Target, a DUF6455 family protein from Rhodobacterales: MLTKFFERLDARAALVSQMADRVGVDFAENINRAPEVVGDYRAAVMRCTGCTEADRCATIDASVHEVPGYCRNKLLLDRLAVA

Starting nanobody, numbered sequentially along the chain: QVQLVESGGGLAKPGGSLRLSCVATGTSLRILAMGWYRQAPGKDRELVAEITKGGTINYADSVKGRFTISRDDAKNAVYLQMSDLKSEDTAVYYCNILGVNLRSPTRHIRFYWGQGTRVTVSS

Predicted starting complex, target first:
Amino acid sequence: MLTKFFERLDARAALVSQMADRVGVDFAENINRAPEVVGDYRAAVMRCTGCTEADRCATIDASVHEVPGYCRNKLLLDRLAVA
Amino acid sequence: QVQLVESGGGLAKPGGSLRLSCVATGTSLRILAMGWYRQAPGKDRELVAEITKGGTINYADSVKGRFTISRDDAKNAVYLQMSDLKSEDTAVYYCNILGVNLRSPTRHIRFYWGQGTRVTVSS
Repeated sequence: MLTKFFERLDARAALVSQMADRVGVDFAENINRAPEVVGDYRAAVMRCTGCTEADRCATIDASVHEVPGYCRNKLLLDRLAVA
Repeated sequence: QVQLVESGGGLAKPGGSLRLSCVATGTSLRILAMGWYRQAPGKDRELVAEITKGGTINYADSVKGRFTISRDDAKNAVYLQMSDLKSEDTAVYYCNILGVNLRSPTRHIRFYWGQGTRVTVSS
């Protein structure tokens, strides 16, 4: 039964999207302009599924506009934000 | 509503071939990429192949040269031609779509999954 895996994937994809929002990264638009970014997005979600900081990540104040140092996707998101 | 309908799984002998198909139905989804994942018993799920809306294709190293992904935009379909099958290809194969729901107020990407189709390669 794979229901728990799909639920985890959905939850972690939501965290990736929320973190991207903090630094103004729109993955859908990035993929529309540069389809190879799909691989970056998939890797970002998979890194997040292995992360143990989900509770910290989920409770970051809405006024925070930077990726915290513990986030495994910081390098990717910071790179996409500059571009 | 989005539905993914998979077909083409089954039993194969080593060296054999199978062709998996997946058709997406529903009118509210902007598709960014289509592809196939697989999961063998007791192992982590892995991306097997993907093709983006723009036509960029990526394969897992373990299947390069043996599997071919393609799409049919008129049918919103994606296919996986599997050739030279090996016992390690035995798994449940899942169709996957990365898309944005056009009726959603957010622009967040979502994963859409089929129910899976079993591929068994018997030694």

The site is almost entirely helical. The nanobody's framework meets the target's L2, F5, F6 and L9, while its CDR loops cover F27, A28, I31, V38, Y41 and V45. The target's R42 forms a salt bridge with the binder's E50. All structures and binding effects here are computed, and none has been measured.

## Trial 1: position 33

How does A33S compare with the starting design, whose CDR1 residue A33 rests against the target's V38?

It probably outperforms it, and becomes the working design. Serine only grazes the target's V38 and R42. A small polar group may suit the edge of a charged patch, though no new hydrogen bond appears.

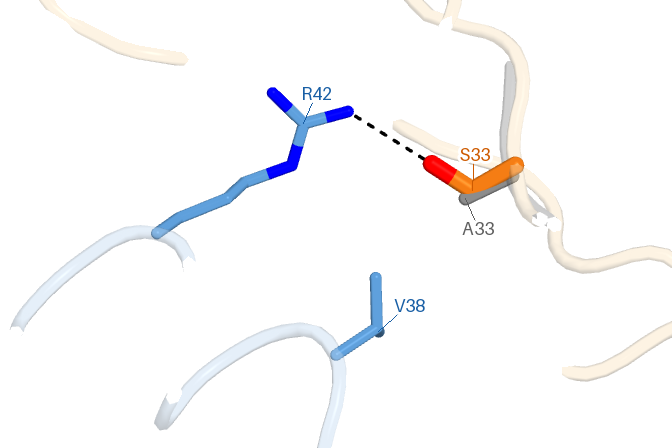
A33S beside the target's V38 and R42, with the old side chain gray, the new one orange and target residues blue. Throughout, dashed lines are the polar contacts of just the one model drawn; the discussion ignores those that don't recur across predictions.

## Trial 2: positions 32 and 96

Is L32Y/N96S worth prioritizing? L32 in CDR1 sits against the target's A28 and I31, and N96 in CDR3 hydrogen-bonds to its R42.

No, predicted binding falls sharply, and the binder cannot be placed reliably. Tyrosine may be too bulky and serine too short, but their effects cannot be separated.

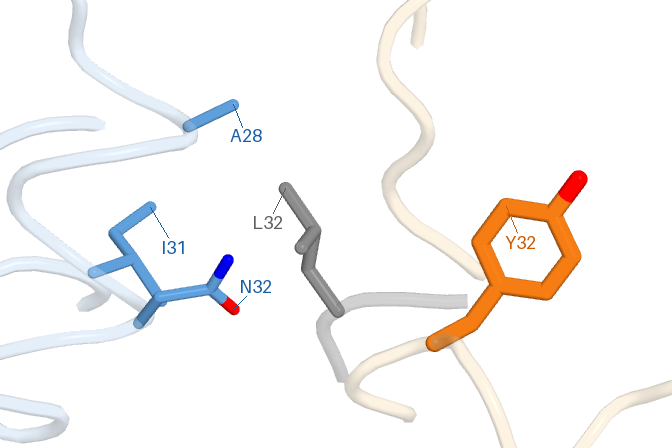
L32Y, laid onto the earlier pose, near the target's A28, I31 and N32.

## Trial 3: positions 33 and 109

Is S33G/I109P predicted to bind more tightly or more loosely? S33 skims the target's V38 and R42, while I109 in CDR3 lies against its F27, A28 and Y41.

Much more loosely, by prediction. Glycine just brushes R42, and proline keeps isoleucine's partners, with a backbone hydrogen bond to Y41. The contacts explain little. Both replacements alter backbone flexibility, so either could disturb a loop.

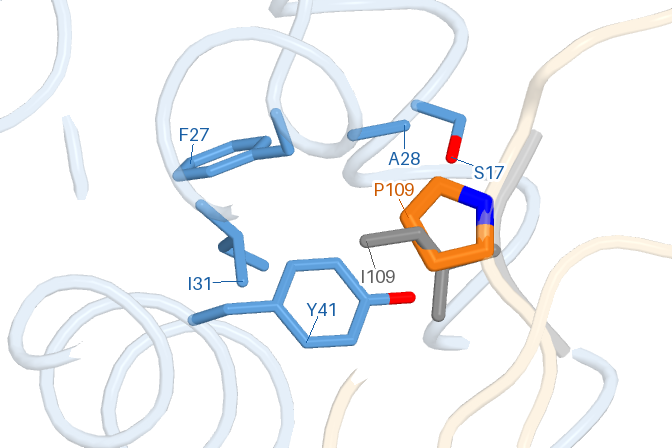
I109P among the target's S17, F27, A28, I31 and Y41.

## Trial 4: positions 32 and 110

Would L32T/R110I be expected to raise or lower binding? L32 covers the target's A28 and I31, and R110 in CDR3 forms a salt bridge with its D10.

It is expected to lower it by a wide margin. No dependable pose emerges. Threonine offers less nonpolar surface and isoleucine cannot pair with an acid, so either could be responsible.

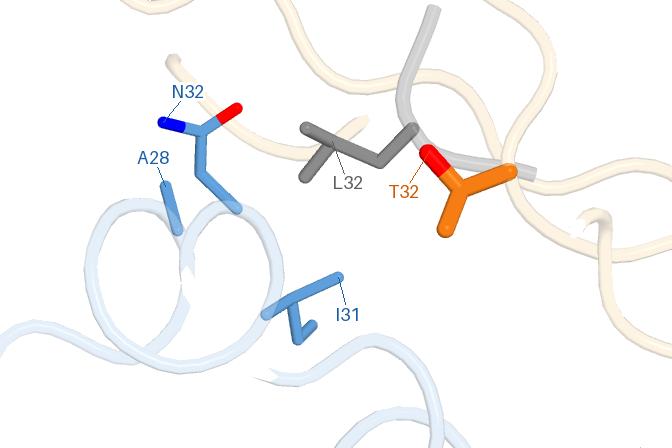
L32T near the target's A28, I31 and N32.

## Trial 5: position 100

How does V100N fare, given that V100 in CDR3 only brushes the target's A28?

It probably underperforms the working design. Asparagine makes no lasting contact, and the target's R42 trades the binder's L98 for F111. Valine may help shape the loop despite touching so little.

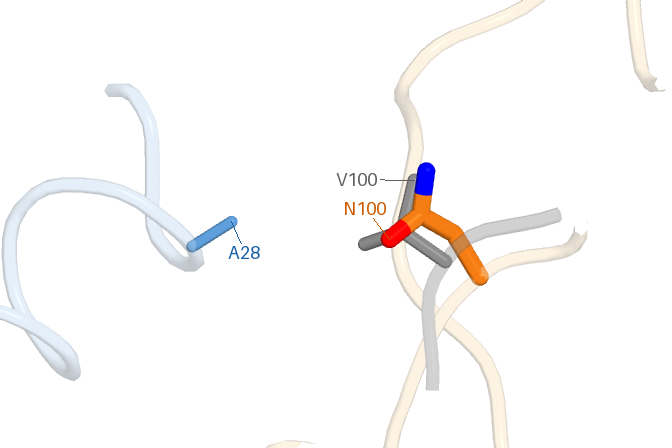
V100N near the target's A28.

## Trial 6: position 33

Should S33K take priority, replacing the serine at the fringe of the target's V38 and R42?

No, computed binding drops steeply, and the pose becomes uncertain. A long, positive side chain beside R42 plausibly brings both crowding and repulsion.

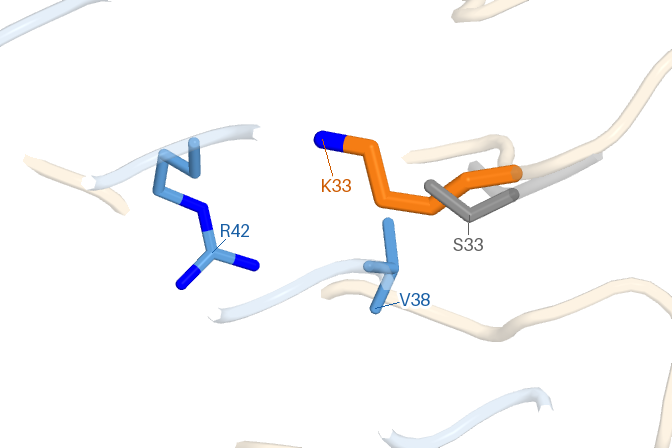
S33K beside the target's V38 and R42.

## Trial 7: position 34

Does M34A tighten or loosen modelled binding? M34 in CDR1 has no regular contact with the target.

It is predicted to loosen it greatly. Alanine makes no steady contact either. The binder's K53 gains a hydrogen bond to the target's N32, while its L98 leaves the target's R42. Position 34 usually points into a nanobody's core, so shrinking it may undermine CDR1.

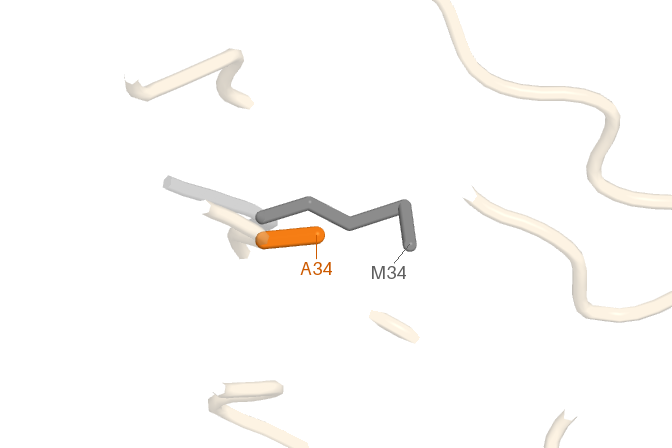
M34A, with no target residue close enough to draw.

## Trial 8: position 98

Would L98I raise or lower predicted binding, where L98 in CDR3 leans on the target's Y41 and R42?

Most likely neither, and L98 stays. Isoleucine keeps the same partners. The binder's F111 picks up R42, while its I109 loses the target's A28. Similar size and nonpolar character seem to suffice here.

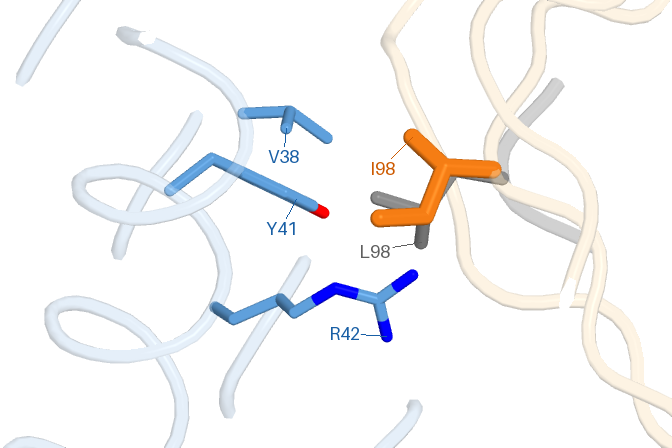
L98I beside the target's V38, Y41 and R42.

## Trial 9: position 30

How does R30D measure up? R30 in CDR1 lightly touches the target's A28 and N32.

It probably outperforms the working design, and is carried forward alongside S33. Aspartate only grazes N32, but other binder residues gain: E50 meets the target's V38, K53 hydrogen-bonds to its N32, and R107 forms a salt bridge with its D26. Reversing the charge may help these nearby loops settle.

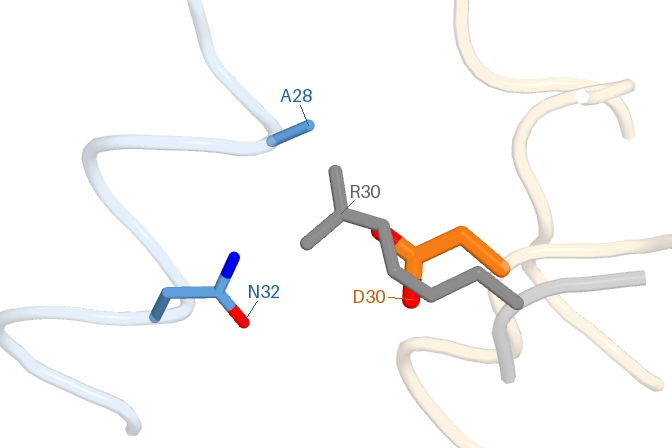
R30D near the target's A28 and N32.

## Trial 10: position 111

Does F111Y deserve priority? F111 in CDR3 nestles against the target's A13, Y41 and V45.

Not particularly, as predicted binding is about unchanged, and F111 stays. Tyrosine keeps those contacts and adds the target's L9. Its hydroxyl seems to fit without finding a partner.

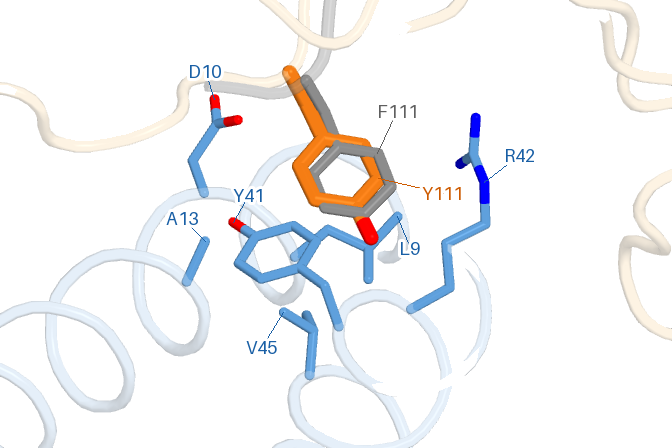
F111Y among the target's L9, D10, A13, Y41, R42 and V45.

## Trial 11: positions 109 and 111

Is I109F/F111W expected to grip more tightly or more loosely? I109 touches the target's F27, A28 and Y41, with a backbone hydrogen bond to Y41, and F111 touches its A13, Y41 and V45.

Far more loosely, in the prediction. Phenylalanine adds the target's I31 but loses the hydrogen bond, and tryptophan leaves A13 while reaching L9, R42 and M46. The pose shifts, and the binder's L32 loses A28. Together the larger rings may overfill the space, though neither is tested alone.

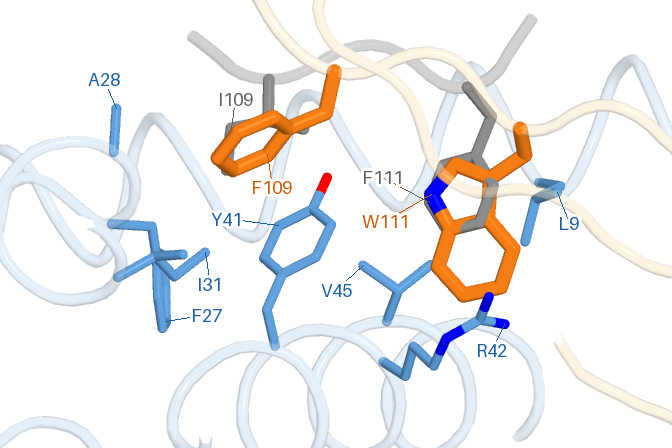
I109F/F111W against the target's L9, F27, A28, I31, Y41, R42 and V45.

## Trial 12: position 33

Would S33F be expected to raise or lower binding, given serine's faint contact with the target's V38 and R42?

It is predicted to lower it substantially. The ring settles on the target's I31 and V38, and the binder's R110 pairs with the target's D10. However, the binder's L47, E50 and K53 lose contacts with R42, V38 and N32, respectively. In this setting the ring may displace its neighbours.

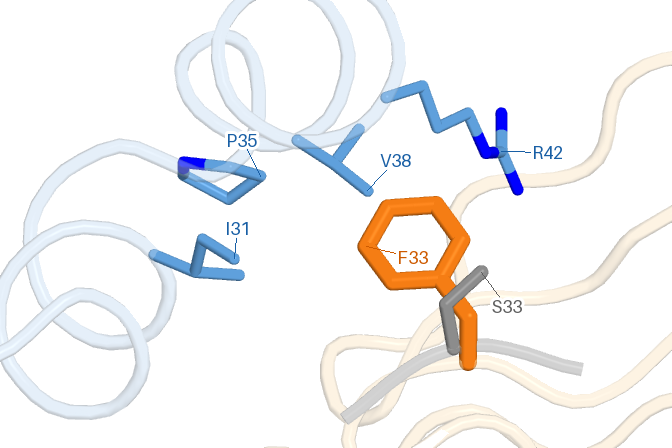
S33F near the target's I31, P35, V38 and R42.

## Trial 13: positions 33 and 111

How does S33F/F111Y compare? S33 skims the target's V38 and R42, and F111 rests on its A13, Y41 and V45.

It probably outperforms the working design, and both replacements are kept. F33 now lies against R42. Y111 touches the target's L9, D10, A13 and V45, with a backbone hydrogen bond to D10. The binder's D30 hydrogen-bonds to the target's N32 and its Y37 reaches L2 and F5, although its N96 loses the bond to R42.

Neither replacement helps alone, so the predicted gain belongs to the pair. Tyrosine may favor a seating that lets F33 lie along the arginine, a good partner for an aromatic ring.

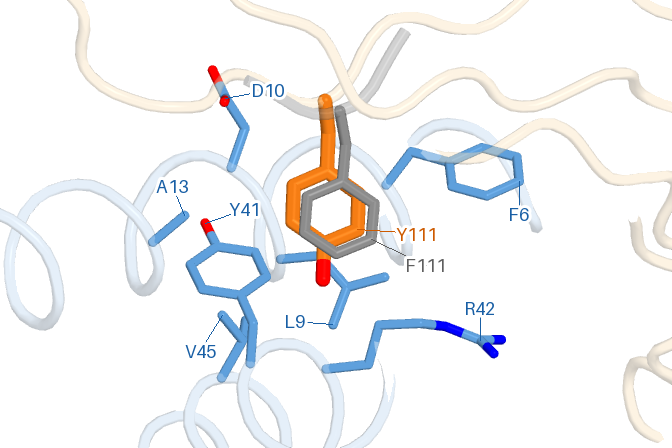
F111Y among the target's F6, L9, D10, A13, Y41, R42 and V45.

## Trial 14: position 110

Should R110K be prioritized, where R110 lies against the target's D10 and forms a salt bridge with it?

No, predicted binding falls heavily. Lysine holds no steady contact, and the binder's Y37 loses the target's L2, F5 and F6. Charge alone seems insufficient, and arginine's reach and forked hydrogen-bonding tip probably matter.

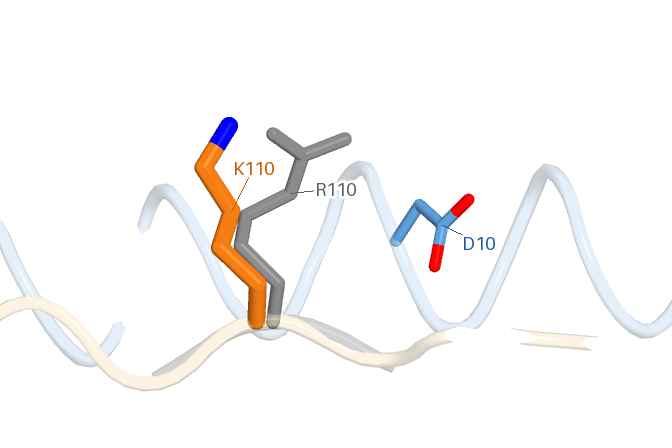
R110K near the target's D10.

## Trial 15: position 30

Is D30R predicted to bind more tightly or more loosely? It restores the original arginine where D30 hydrogen-bonds to the target's N32.

Much more loosely, as modelled. Arginine finds no stable partner, the binder's Y37 loses the target's L2 and F6, and its T52 loses V38. As in trial 9, the short acid appears to support contacts beyond its own.

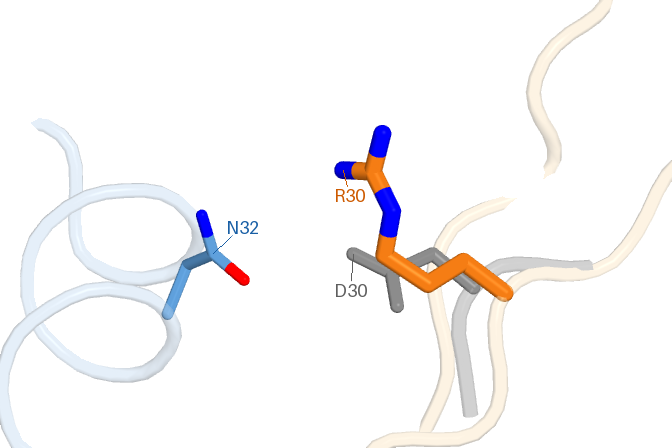
D30R near the target's N32.

## Trial 16: position 33

Would F33E raise or lower computed binding, given that F33 rests on the target's R42?

It is expected to lower it, so F33 stays. Glutamate touches the target's V38 and forms a salt bridge with R42, while the binder's Y37 loses the target's L2. Since the binder's E50 already pairs with R42, another acid may add less than the ring does.

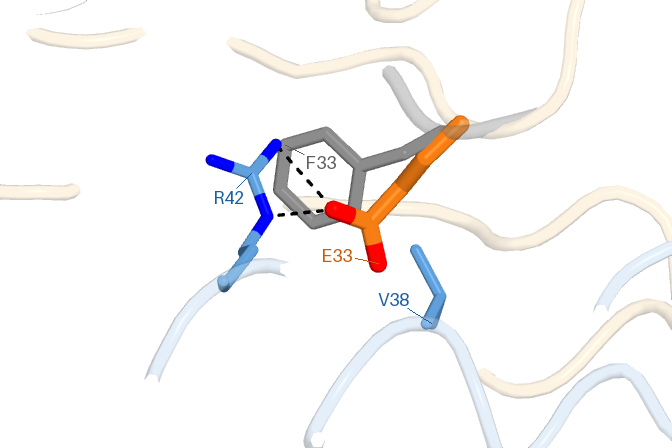
F33E beside the target's V38 and R42.

## The resulting design

The best design comes from trial 13 and carries R30D/A33F/F111Y. It is predicted to bind far better than the start, with a confidently modelled interface.

Its sequence: QVQLVESGGGLAKPGGSLRLSCVATGTSLDILFMGWYRQAPGKDRELVAEITKGGTINYADSVKGRFTISRDDAKNAVYLQMSDLKSEDTAVYYCNILGVNLRSPTRHIRYYWGQGTRVTVSS

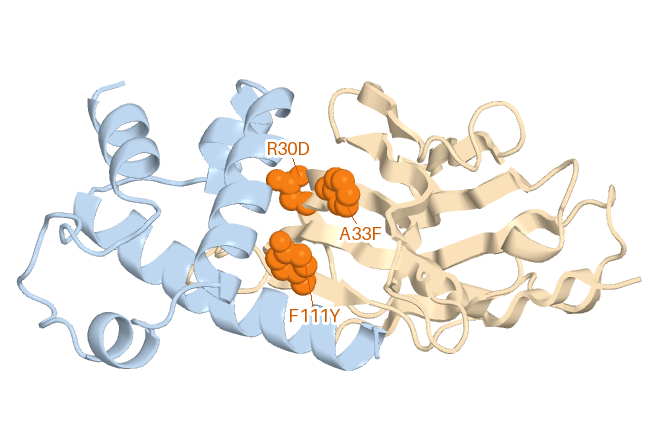
The whole final complex, with the target pale blue, the binder pale orange and side chains that differ from the start as orange spheres.

## What the target wants

The predictions favor nonpolar cover for the target's helices. The binder's L32 and I109 cover the patch of F27, A28 and I31, and leucine or isoleucine at 98 meets Y41 and R42. The framework's Y37, Y94 and W113 gather around the target's F6, though none is varied here.

For the target's polar residues, the predictions favor aspartate at binder position 30 facing N32, and arginine at 110 facing D10. Binder E50 pairs with the target's R42, and H108 hydrogen-bonds to its D21. Positions 33 and 111 are best chosen together: serine is the best tried at 33 alongside F111, while phenylalanine does better alongside Y111.

The predictions argue against arginine at 30, lysine at 33 or 110, swapping F33 for glutamate, and enlarging 109 and 111 together. They also favor keeping M34 and V100, which seem to matter despite having little or no contact with the target.